# A minibinder interface with acyl carrier protein

The target was acyl carrier protein from Myxococcota.

Target sequence: MTRDEIQARITEILVDSFELEADEIKPESTLYEELDLDSIDAIDIFVQLREVTGRRPDPEEARKIRTVQELIEFVEAEIAKGPEAEGEGGAPPDPRELFGKDKD

Starting binder sequence: PSPAERERLKRELIRRLSELMLKYVGKGEGRPPDREIRRIIGDYPAIMFEDLYDIFQVLIGFINNSAKSEEQREELKRIMKQIKEHFKKRFDQ

Modelled complex:
């Protein structure tokens, strides 16, 4: 993915999840100050970005990200690492186990 | 708690929050009482900030799979917003 495509995906997530306007989201926009998000909202963003990166983000690295541009660069770097990392922060739960039994 | 117990507690918390969402979607009163959400989350003191990625992943997927209409999706999103507010209070970030 190009940086422009990554930026477009991030913009889509911010608009859809946090009632922001697309034209108020710029690379220099600060996530927490200007866009009024917090670290919990950042987790929500990273959950949605997993479809792009194929990787579970490290919460400590996620906390260092302050601007949309830094988020773009982080996603780009995660894509370059390749899909996986289930062993670094703990395994995600299997959704089938969480929703209980098969309908069969 | 042990790592295995912490994972079990995380799964149990996710289950209870999903059940809360189902209990209130389409029911008319609008949304769950904040004290019910606080009680559910408060029952799991072993849950850490780093667990929230997994919890949110399942809950967001649950919303997408459970909403039968645009109206239900908006109701579930509002409940999720309440849930997120309680996690914000707990982790004070």
């Amino acid at each position: 993915m190009t940086r422009d495509e990554i930026q477009a995906r991030i913009t889509e997530i911010l608009v859809d999840s946090f009632e922001l306007e697309a034209d108020e989201i710029k690379p220099e926009s600060t996530l927490y100050e200007e866009l009024d998000l917090d670290s919990i909202d950042a987790i929500d963003i990273f959950v949605q970005l997993r479809e792009v990166t194929g990787r579970r983000p490290d919460p400590e690295e996620a906390r260092k990200i302050r601007t949309v541009q830094e988020l773009i660069e982080f996603v780009e770097a995660e894509i370059a690492k390749g899909p996986e990392a289930e062993g670094e922060g703990g395994a995600p739960p299997d959704p089938r186990e969480l929703f209980g039994k098969d309908k069969d | 708690p042990s790592p295995a117990e912490r994972e079990r507690l995380k799964r149990e918390l996710i289950r209870r929050l999903s059940e809360l969402m189902l209990k209130y979607v389409g029911k008319g009163e609008g949304r769950p009482p904040d004290r019910e959400i606080r009680r559910i989350i408060g029952d799991y003191p072993a849950i850490m900030f780093e667990d929230l990625y997994d919890i949110f992943q399942v809950l967001i997927g649950f919303i997408n799979n459970s909403a039968k209409s645009e109206e239900q999706r908006e109701e579930l999103k509002r409940i999720m917003k309440q849930i997120k507010e309680h996690f914000k209070k707990r982790f004070d970030q």

The structures and binding effects described here, however plausible, were computed rather than measured.

## Binder helices 1 and 3

Round 1 made Arg15Tyr/Gln57Asn. In binder helix 1, Arg15 had only grazed target Leu98, while Gln57 in helix 3 had rested against target Val47 and hydrogen-bonded to target Arg50. Relative to the starting design, predicted binding was about the same, so the start remained the running best. The binder shifted, with Tyr15 meeting target Phe99 and binder Ile14 and Ser18 reaching target Pro95. Asn57 kept the glutamine's partners, suggesting that a shorter amide could do similar work.

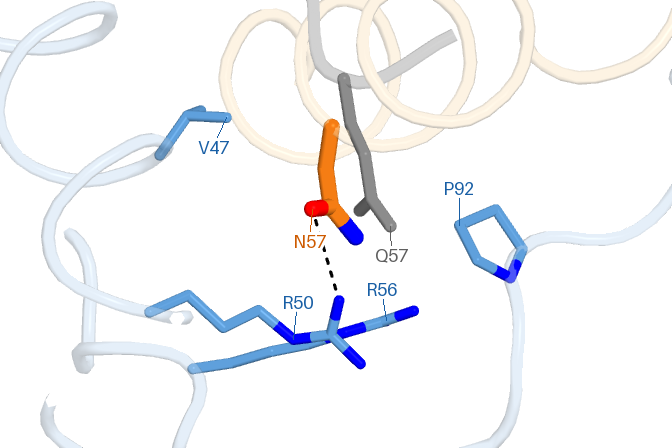
Gln57Asn is shown with target Val47, Arg50 and Arg56, with the old side chain gray, the new one orange and target residues blue. In every panel, a dashed line is a polar contact in that particular model; the discussion ignores those that don't recur across predictions.

Round 2 tried Leu52Gly/Phe56His in helix 3, where Leu52 had touched target Ile43 and Phe56 had covered target Ile40, Ile43 and Asp44. With these edits made, recognition of the target was predicted to deteriorate sharply, and the running best stood. The variant could not be placed reliably on the target. Glycine removes the side chain and tends to destabilize helices, and histidine is more polar than phenylalanine, so either could have spoiled the hydrophobic contact.

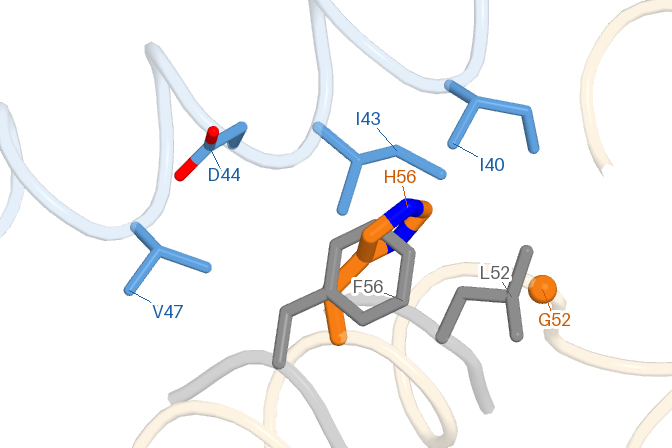
Leu52Gly/Phe56His is laid onto the earlier pose beside target Ile40, Ile43, Asp44 and Val47.

Round 3 made Phe62Val, farther along helix 3, replacing a ring that had leaned on target Phe99. The substitution enhanced predicted affinity and was carried forward in the new running best. Val62 had no consistent target partner, while binder Lys84 gained a salt bridge to target Asp41. The aromatic contact was apparently dispensable, and a smaller residue may have let the binder settle better elsewhere.

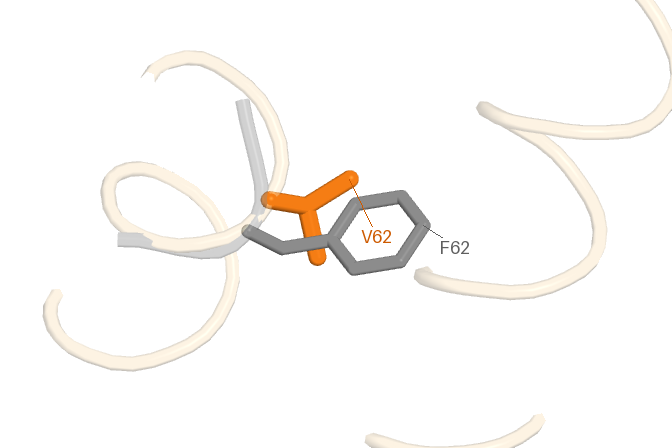
Phe62Val is shown with the old binder laid onto the new pose and no target residue near enough to draw.

## Charged residues around the hydrophobic patch

Round 4 introduced Lys77Asn in helix 4. The lysine had lain against target Asp16, forming a salt bridge with its side chain and a hydrogen bond with its backbone. Relative to the running best, modelled binding deteriorated greatly, and the edit was dropped. No dependable pose emerged. Asparagine is short and neutral, so it probably lacked both the reach and the charge that suited this aspartate.

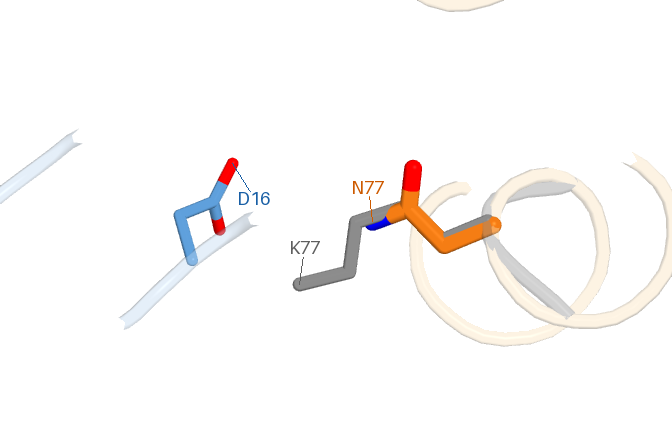
Lys77Asn is laid onto the earlier pose next to target Asp16.

Round 5 combined Phe56Tyr/Lys88His. Phe56 had contacted target Ile40 and Ile43, while Lys88 in helix 4 had touched target Ile40 and formed salt bridges with target Asp38 and Asp41. Once both edits were made, recognition was expected to deteriorate, and neither was kept. Tyr56 retained the isoleucine contacts and added target Asp44. His88 made hydrogen bonds in place of the salt bridges, and binder Lys84 lost its bridge to target Asp41. Weaker charge pairing was a plausible cause, since histidine is mostly neutral, although the tyrosine's hydroxyl could also have contributed.

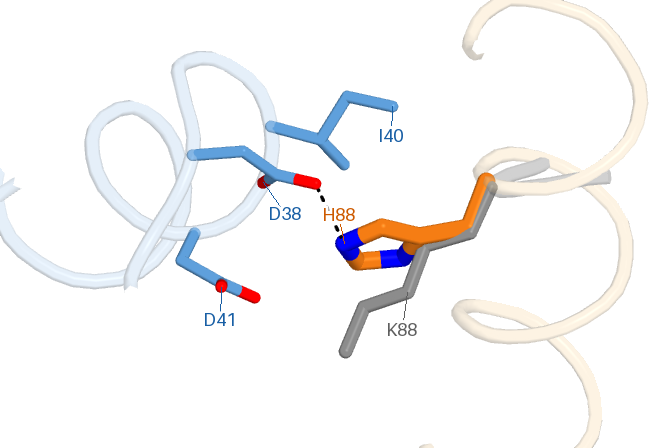
Lys88His is shown with target Asp38, Ile40 and Asp41, with the old binder laid onto the new pose.

Round 6 tested Asp54Tyr in helix 3, where the aspartate had formed a salt bridge with target Arg56. The substitution reduced computed affinity and was set aside. Tyr54 lay against target Pro93 instead, a contact that seemingly did not repay the loss of a negative charge beside the arginine.

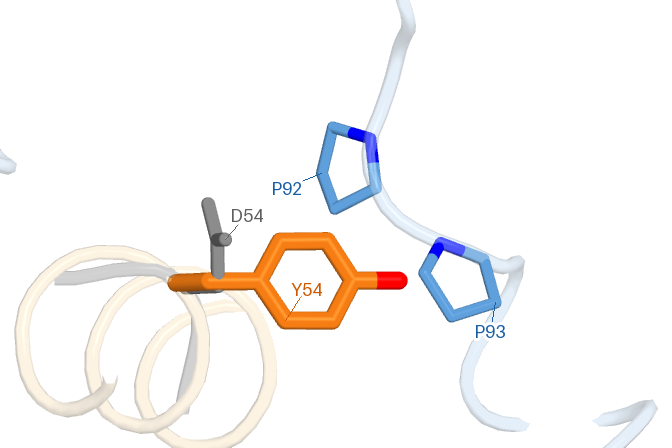
Asp54Tyr is shown near target Pro92 and Pro93, with the old binder laid onto the new pose.

## The aromatic face of helix 3

Round 7 made Phe49Tyr at a ring that had touched target Ile40, Ile43, Pro95 and Arg96. Predicted binding persisted essentially unchanged, as did the running best. Tyr49 stayed on the isoleucines, exchanged the other partners for target Ser39 and Arg63, and hydrogen-bonded to the serine's backbone. A new hydrogen bond often gains little because its partners must first give up water, which may have applied here.

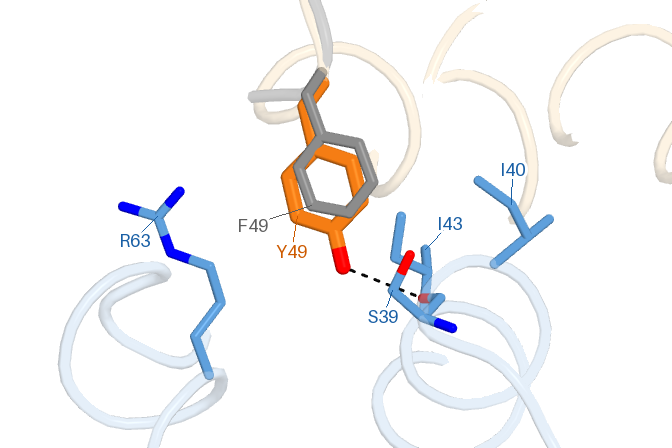
Phe49Tyr is shown with target Ser39, Ile40, Ile43 and Arg63, with the old binder laid onto the new pose.

Round 8 tried Tyr53Lys. The tyrosine had nestled among target Ile43, Phe46, Val47, Arg56 and Pro57. With lysine there, recognition was predicted to deteriorate, and the edit was discarded. Lys53 lost that packing and put a positive charge near target Arg56, so both poorer hydrophobic coverage and repulsion probably mattered.

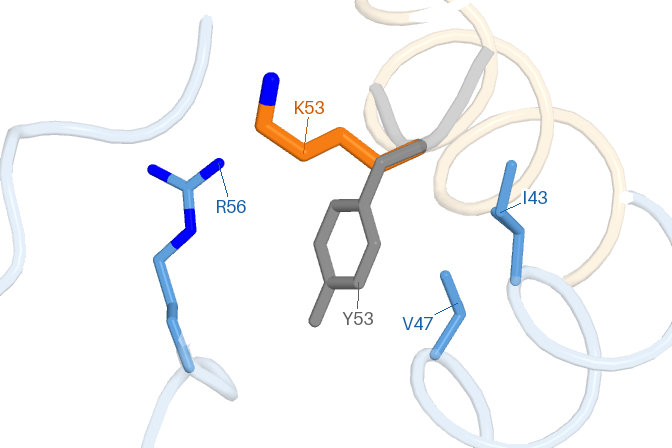
Tyr53Lys is shown with target Ile43, Val47 and Arg56, with the old binder laid onto the new pose.

Round 9 paired Glu50Asp/Tyr53Phe. Binder Glu50 had sat near the like charge of target Asp94, and Tyr53 had occupied the site just described. The double substitution reduced predicted affinity and was not retained. Asp50 touched target Pro59. Phe53 kept target Ile43, Phe46 and Pro57 but traded Val47 and Arg56 for Pro59 and Ala62, and binder Lys81 lost its salt bridge to target Glu19. The ring may have sat less favorably without its hydroxyl, but this round could not separate the edits.

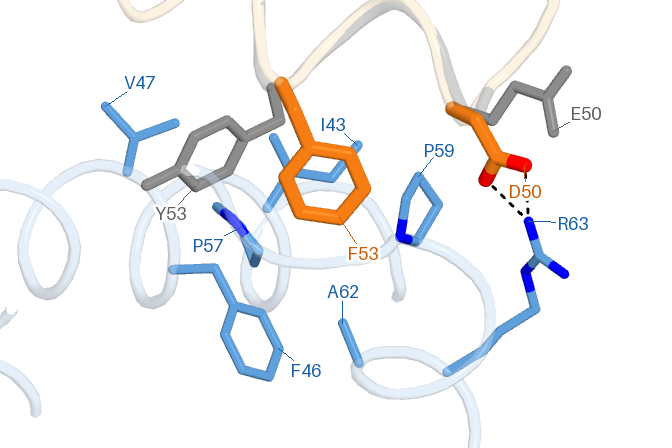
Glu50Asp/Tyr53Phe is shown with target Ile43, Phe46, Pro57, Pro59 and Ala62, with the old binder laid onto the new pose.

Round 10 made Tyr53Trp/Lys88Val, changing both the ring beside target Phe46 and the lysine paired with target Asp38 and Asp41. Relative to the running best, computed binding deteriorated, and the pair was dropped. The pose was too uncertain to assign contacts. Tryptophan may have been too bulky, and valine could not have supplied the salt bridges, so either edit might have been responsible.

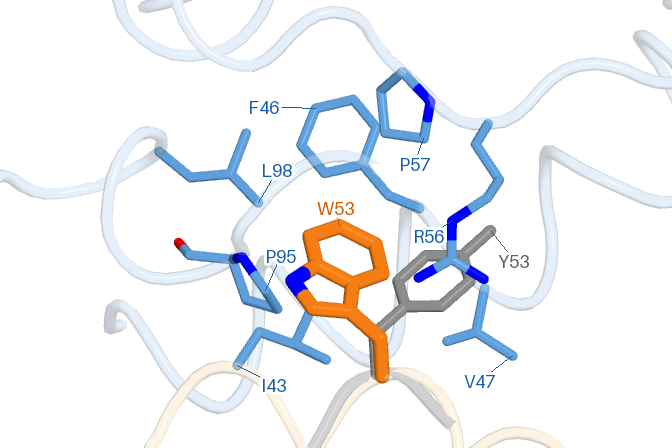
Tyr53Trp is laid onto the earlier pose among target Ile43, Phe46, Val47, Arg56 and Pro57.

Round 11 tested Phe56Val alone, removing the ring that had rested on target Ile40 and Ile43. With this edit made, recognition was expected to deteriorate, so phenylalanine stayed. Val56 touched target Ile43 and Asp44 but no longer Ile40, and the bridge from binder Lys81 to target Glu19 disappeared. Valine was probably too small to span the patch, despite being hydrophobic.

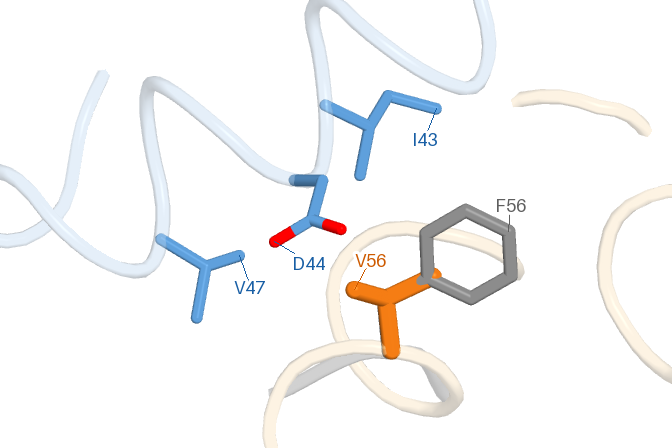
Phe56Val is shown with target Ile43, Asp44 and Val47, with the old binder laid onto the new pose.

## Facing the target helix around Ile43 and Asp44

Round 12 introduced Met80Phe in helix 4, where methionine had made no lasting target contact. The substitution greatly enhanced predicted affinity and joined Phe62Val in the running best. Phe80 only brushed target Asp44, and binder Lys84 lost its bridge to target Asp41, so the contacts did not explain the gain. One possibility was that the rigid ring filled space between the binder's helices and steadied its binding face.

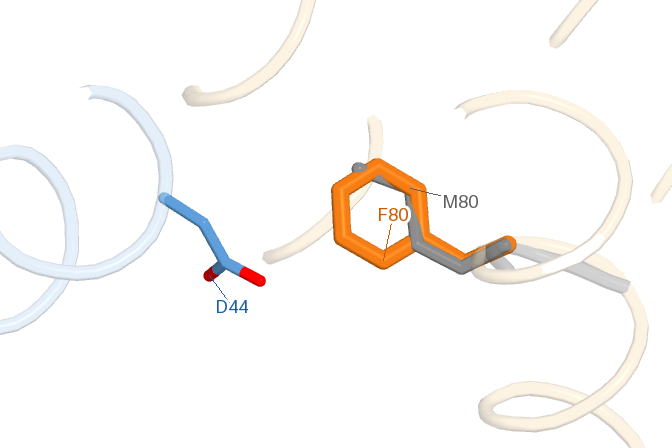
Met80Phe is shown beside target Asp44, with the old binder laid onto the new pose.

Round 13 made Tyr53Phe by itself. In the running best, the tyrosine had contacted target Ile43, Phe46, Val47, Arg50, Arg56 and Pro57. Relative to that design, modelled binding deteriorated, and tyrosine was retained. Phe53 lost target Ile43 but kept the rest, while binder Lys77 regained a salt bridge to target Asp16. This isolated the hydroxyl as useful, perhaps for positioning the ring, although no hydrogen bond to the target was evident.

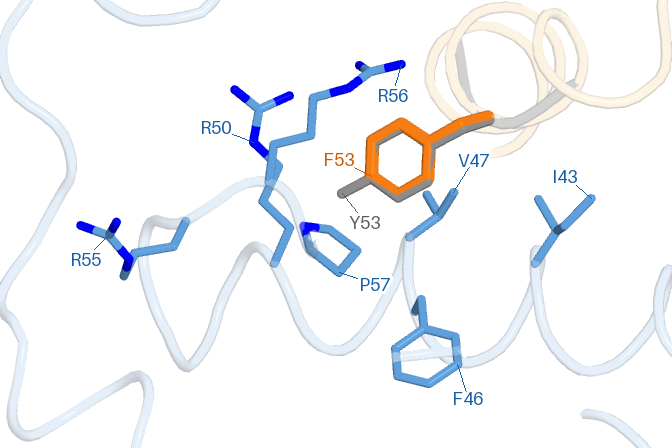
Tyr53Phe is shown among target Ile43, Phe46, Val47, Arg50, Arg56 and Pro57.

Round 14 tried Phe49Ser, at a ring then lying against target Ser39, Ile40 and Ile43. With serine in place, recognition was predicted to continue much as before, and the running best stood. Ser49 barely reached target Ile43, the binder shifted, and its Lys84 recovered the bridge to target Asp41, possibly in compensation. Together with Phe49Tyr, this suggested a tolerant position: a residue can touch the target extensively without being essential.

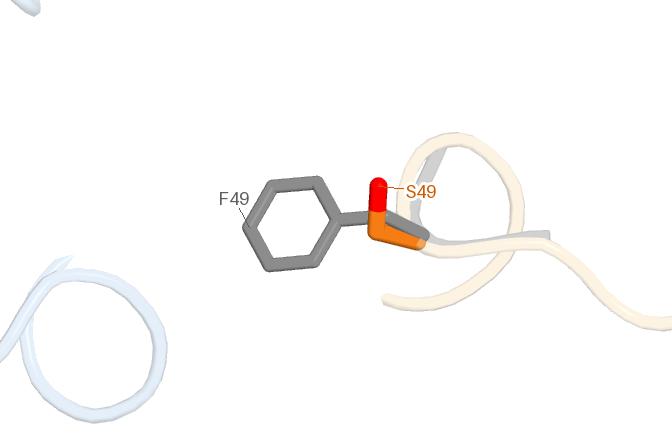
Phe49Ser is shown with the old binder laid onto the new pose and no target residue near enough to draw.

## Helix 1 and the binder's C-terminal loop

Round 15 combined Glu19Met/Asp92Leu, in binder helix 1 and the C-terminal loop respectively. Neither original residue had held a steady contact with the target. The double substitution enhanced computed affinity, and both edits entered the running best. Met19 still had no regular partner, whereas Leu92 settled against target Asp38 and Ile40, and binder Leu52 also reached target Ile40. Leucine plausibly extended the hydrophobic contact while removing a negative charge near an acidic surface, but neither edit was tested alone.

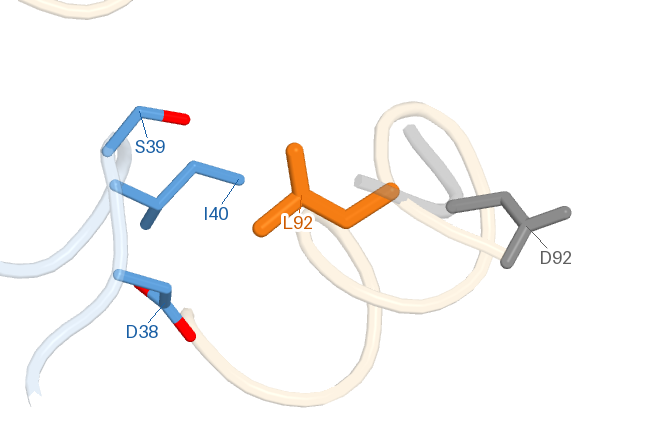
Asp92Leu is shown with target Asp38, Ser39 and Ile40.

Round 16 made Ser18Val in helix 1, where serine had rested against target Phe99. Relative to the running best, predicted binding remained about level, and the edit was not kept. Val18 skimmed target Leu98 and Phe99, binder Ile14 and Arg15 met target Leu98, and binder Val58 met target Pro93. As in round 1, added contacts with the target's C-terminal region seemed to bring little.

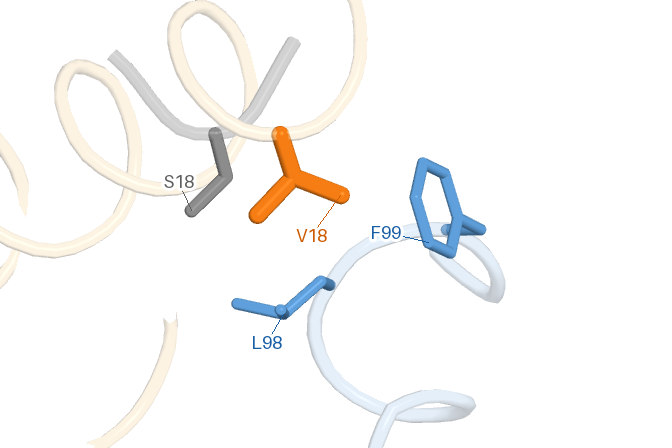
Ser18Val is shown beside target Leu98 and Phe99.

## The whole interface

The overall best design came from round 15 and carried Glu19Met/Phe62Val/Met80Phe/Asp92Leu. It was predicted to bind far better than the start, and its interface was modelled with confidence.

Final binder sequence: PSPAERERLKRELIRRLSMLMLKYVGKGEGRPPDREIRRIIGDYPAIMFEDLYDIFQVLIGVINNSAKSEEQREELKRIFKQIKEHFKKRFLQ

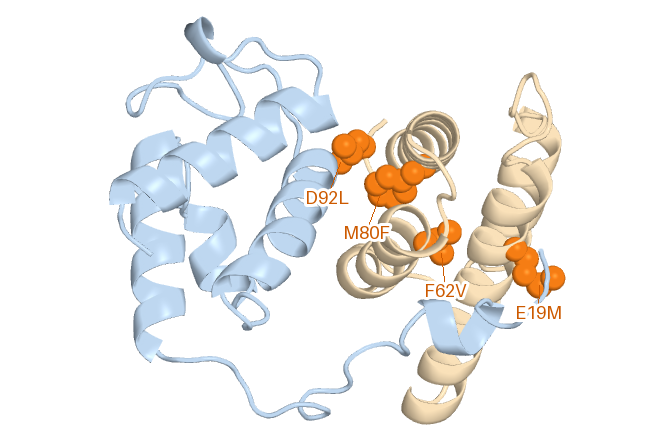
The final complex is shown with the target pale blue, the binder pale orange and side chains that differ from the start as orange spheres.

The predictions favored a hydrophobic face on binder helix 3 covering target Ile40, Ile43, Phe46 and Val47. On the binder, position 53 did best as tyrosine, with even phenylalanine falling short, and position 56 as phenylalanine. Leu52 belonged to the same face, although it was never changed alone. Phenylalanine at 80 was strongly favored over methionine, and valine at 62 was favored over phenylalanine, both for reasons the contacts left uncertain.

Around that face, the predictions favored complementary charges: binder Asp54 for target Arg56, binder Lys77 for target Asp16 and, on the evidence of paired edits, binder Lys88 for target Asp38 and Asp41. Binder Leu92, beside target Ile40, was favored in company with Met19. Binder position 49 tolerated very different side chains, and further contacts with the target's C-terminal region offered little. The changes to avoid, by these predictions, were replacing Tyr53, shrinking Phe56 and removing the charges that paired with target Asp16 and Arg56, and probably the one at position 88.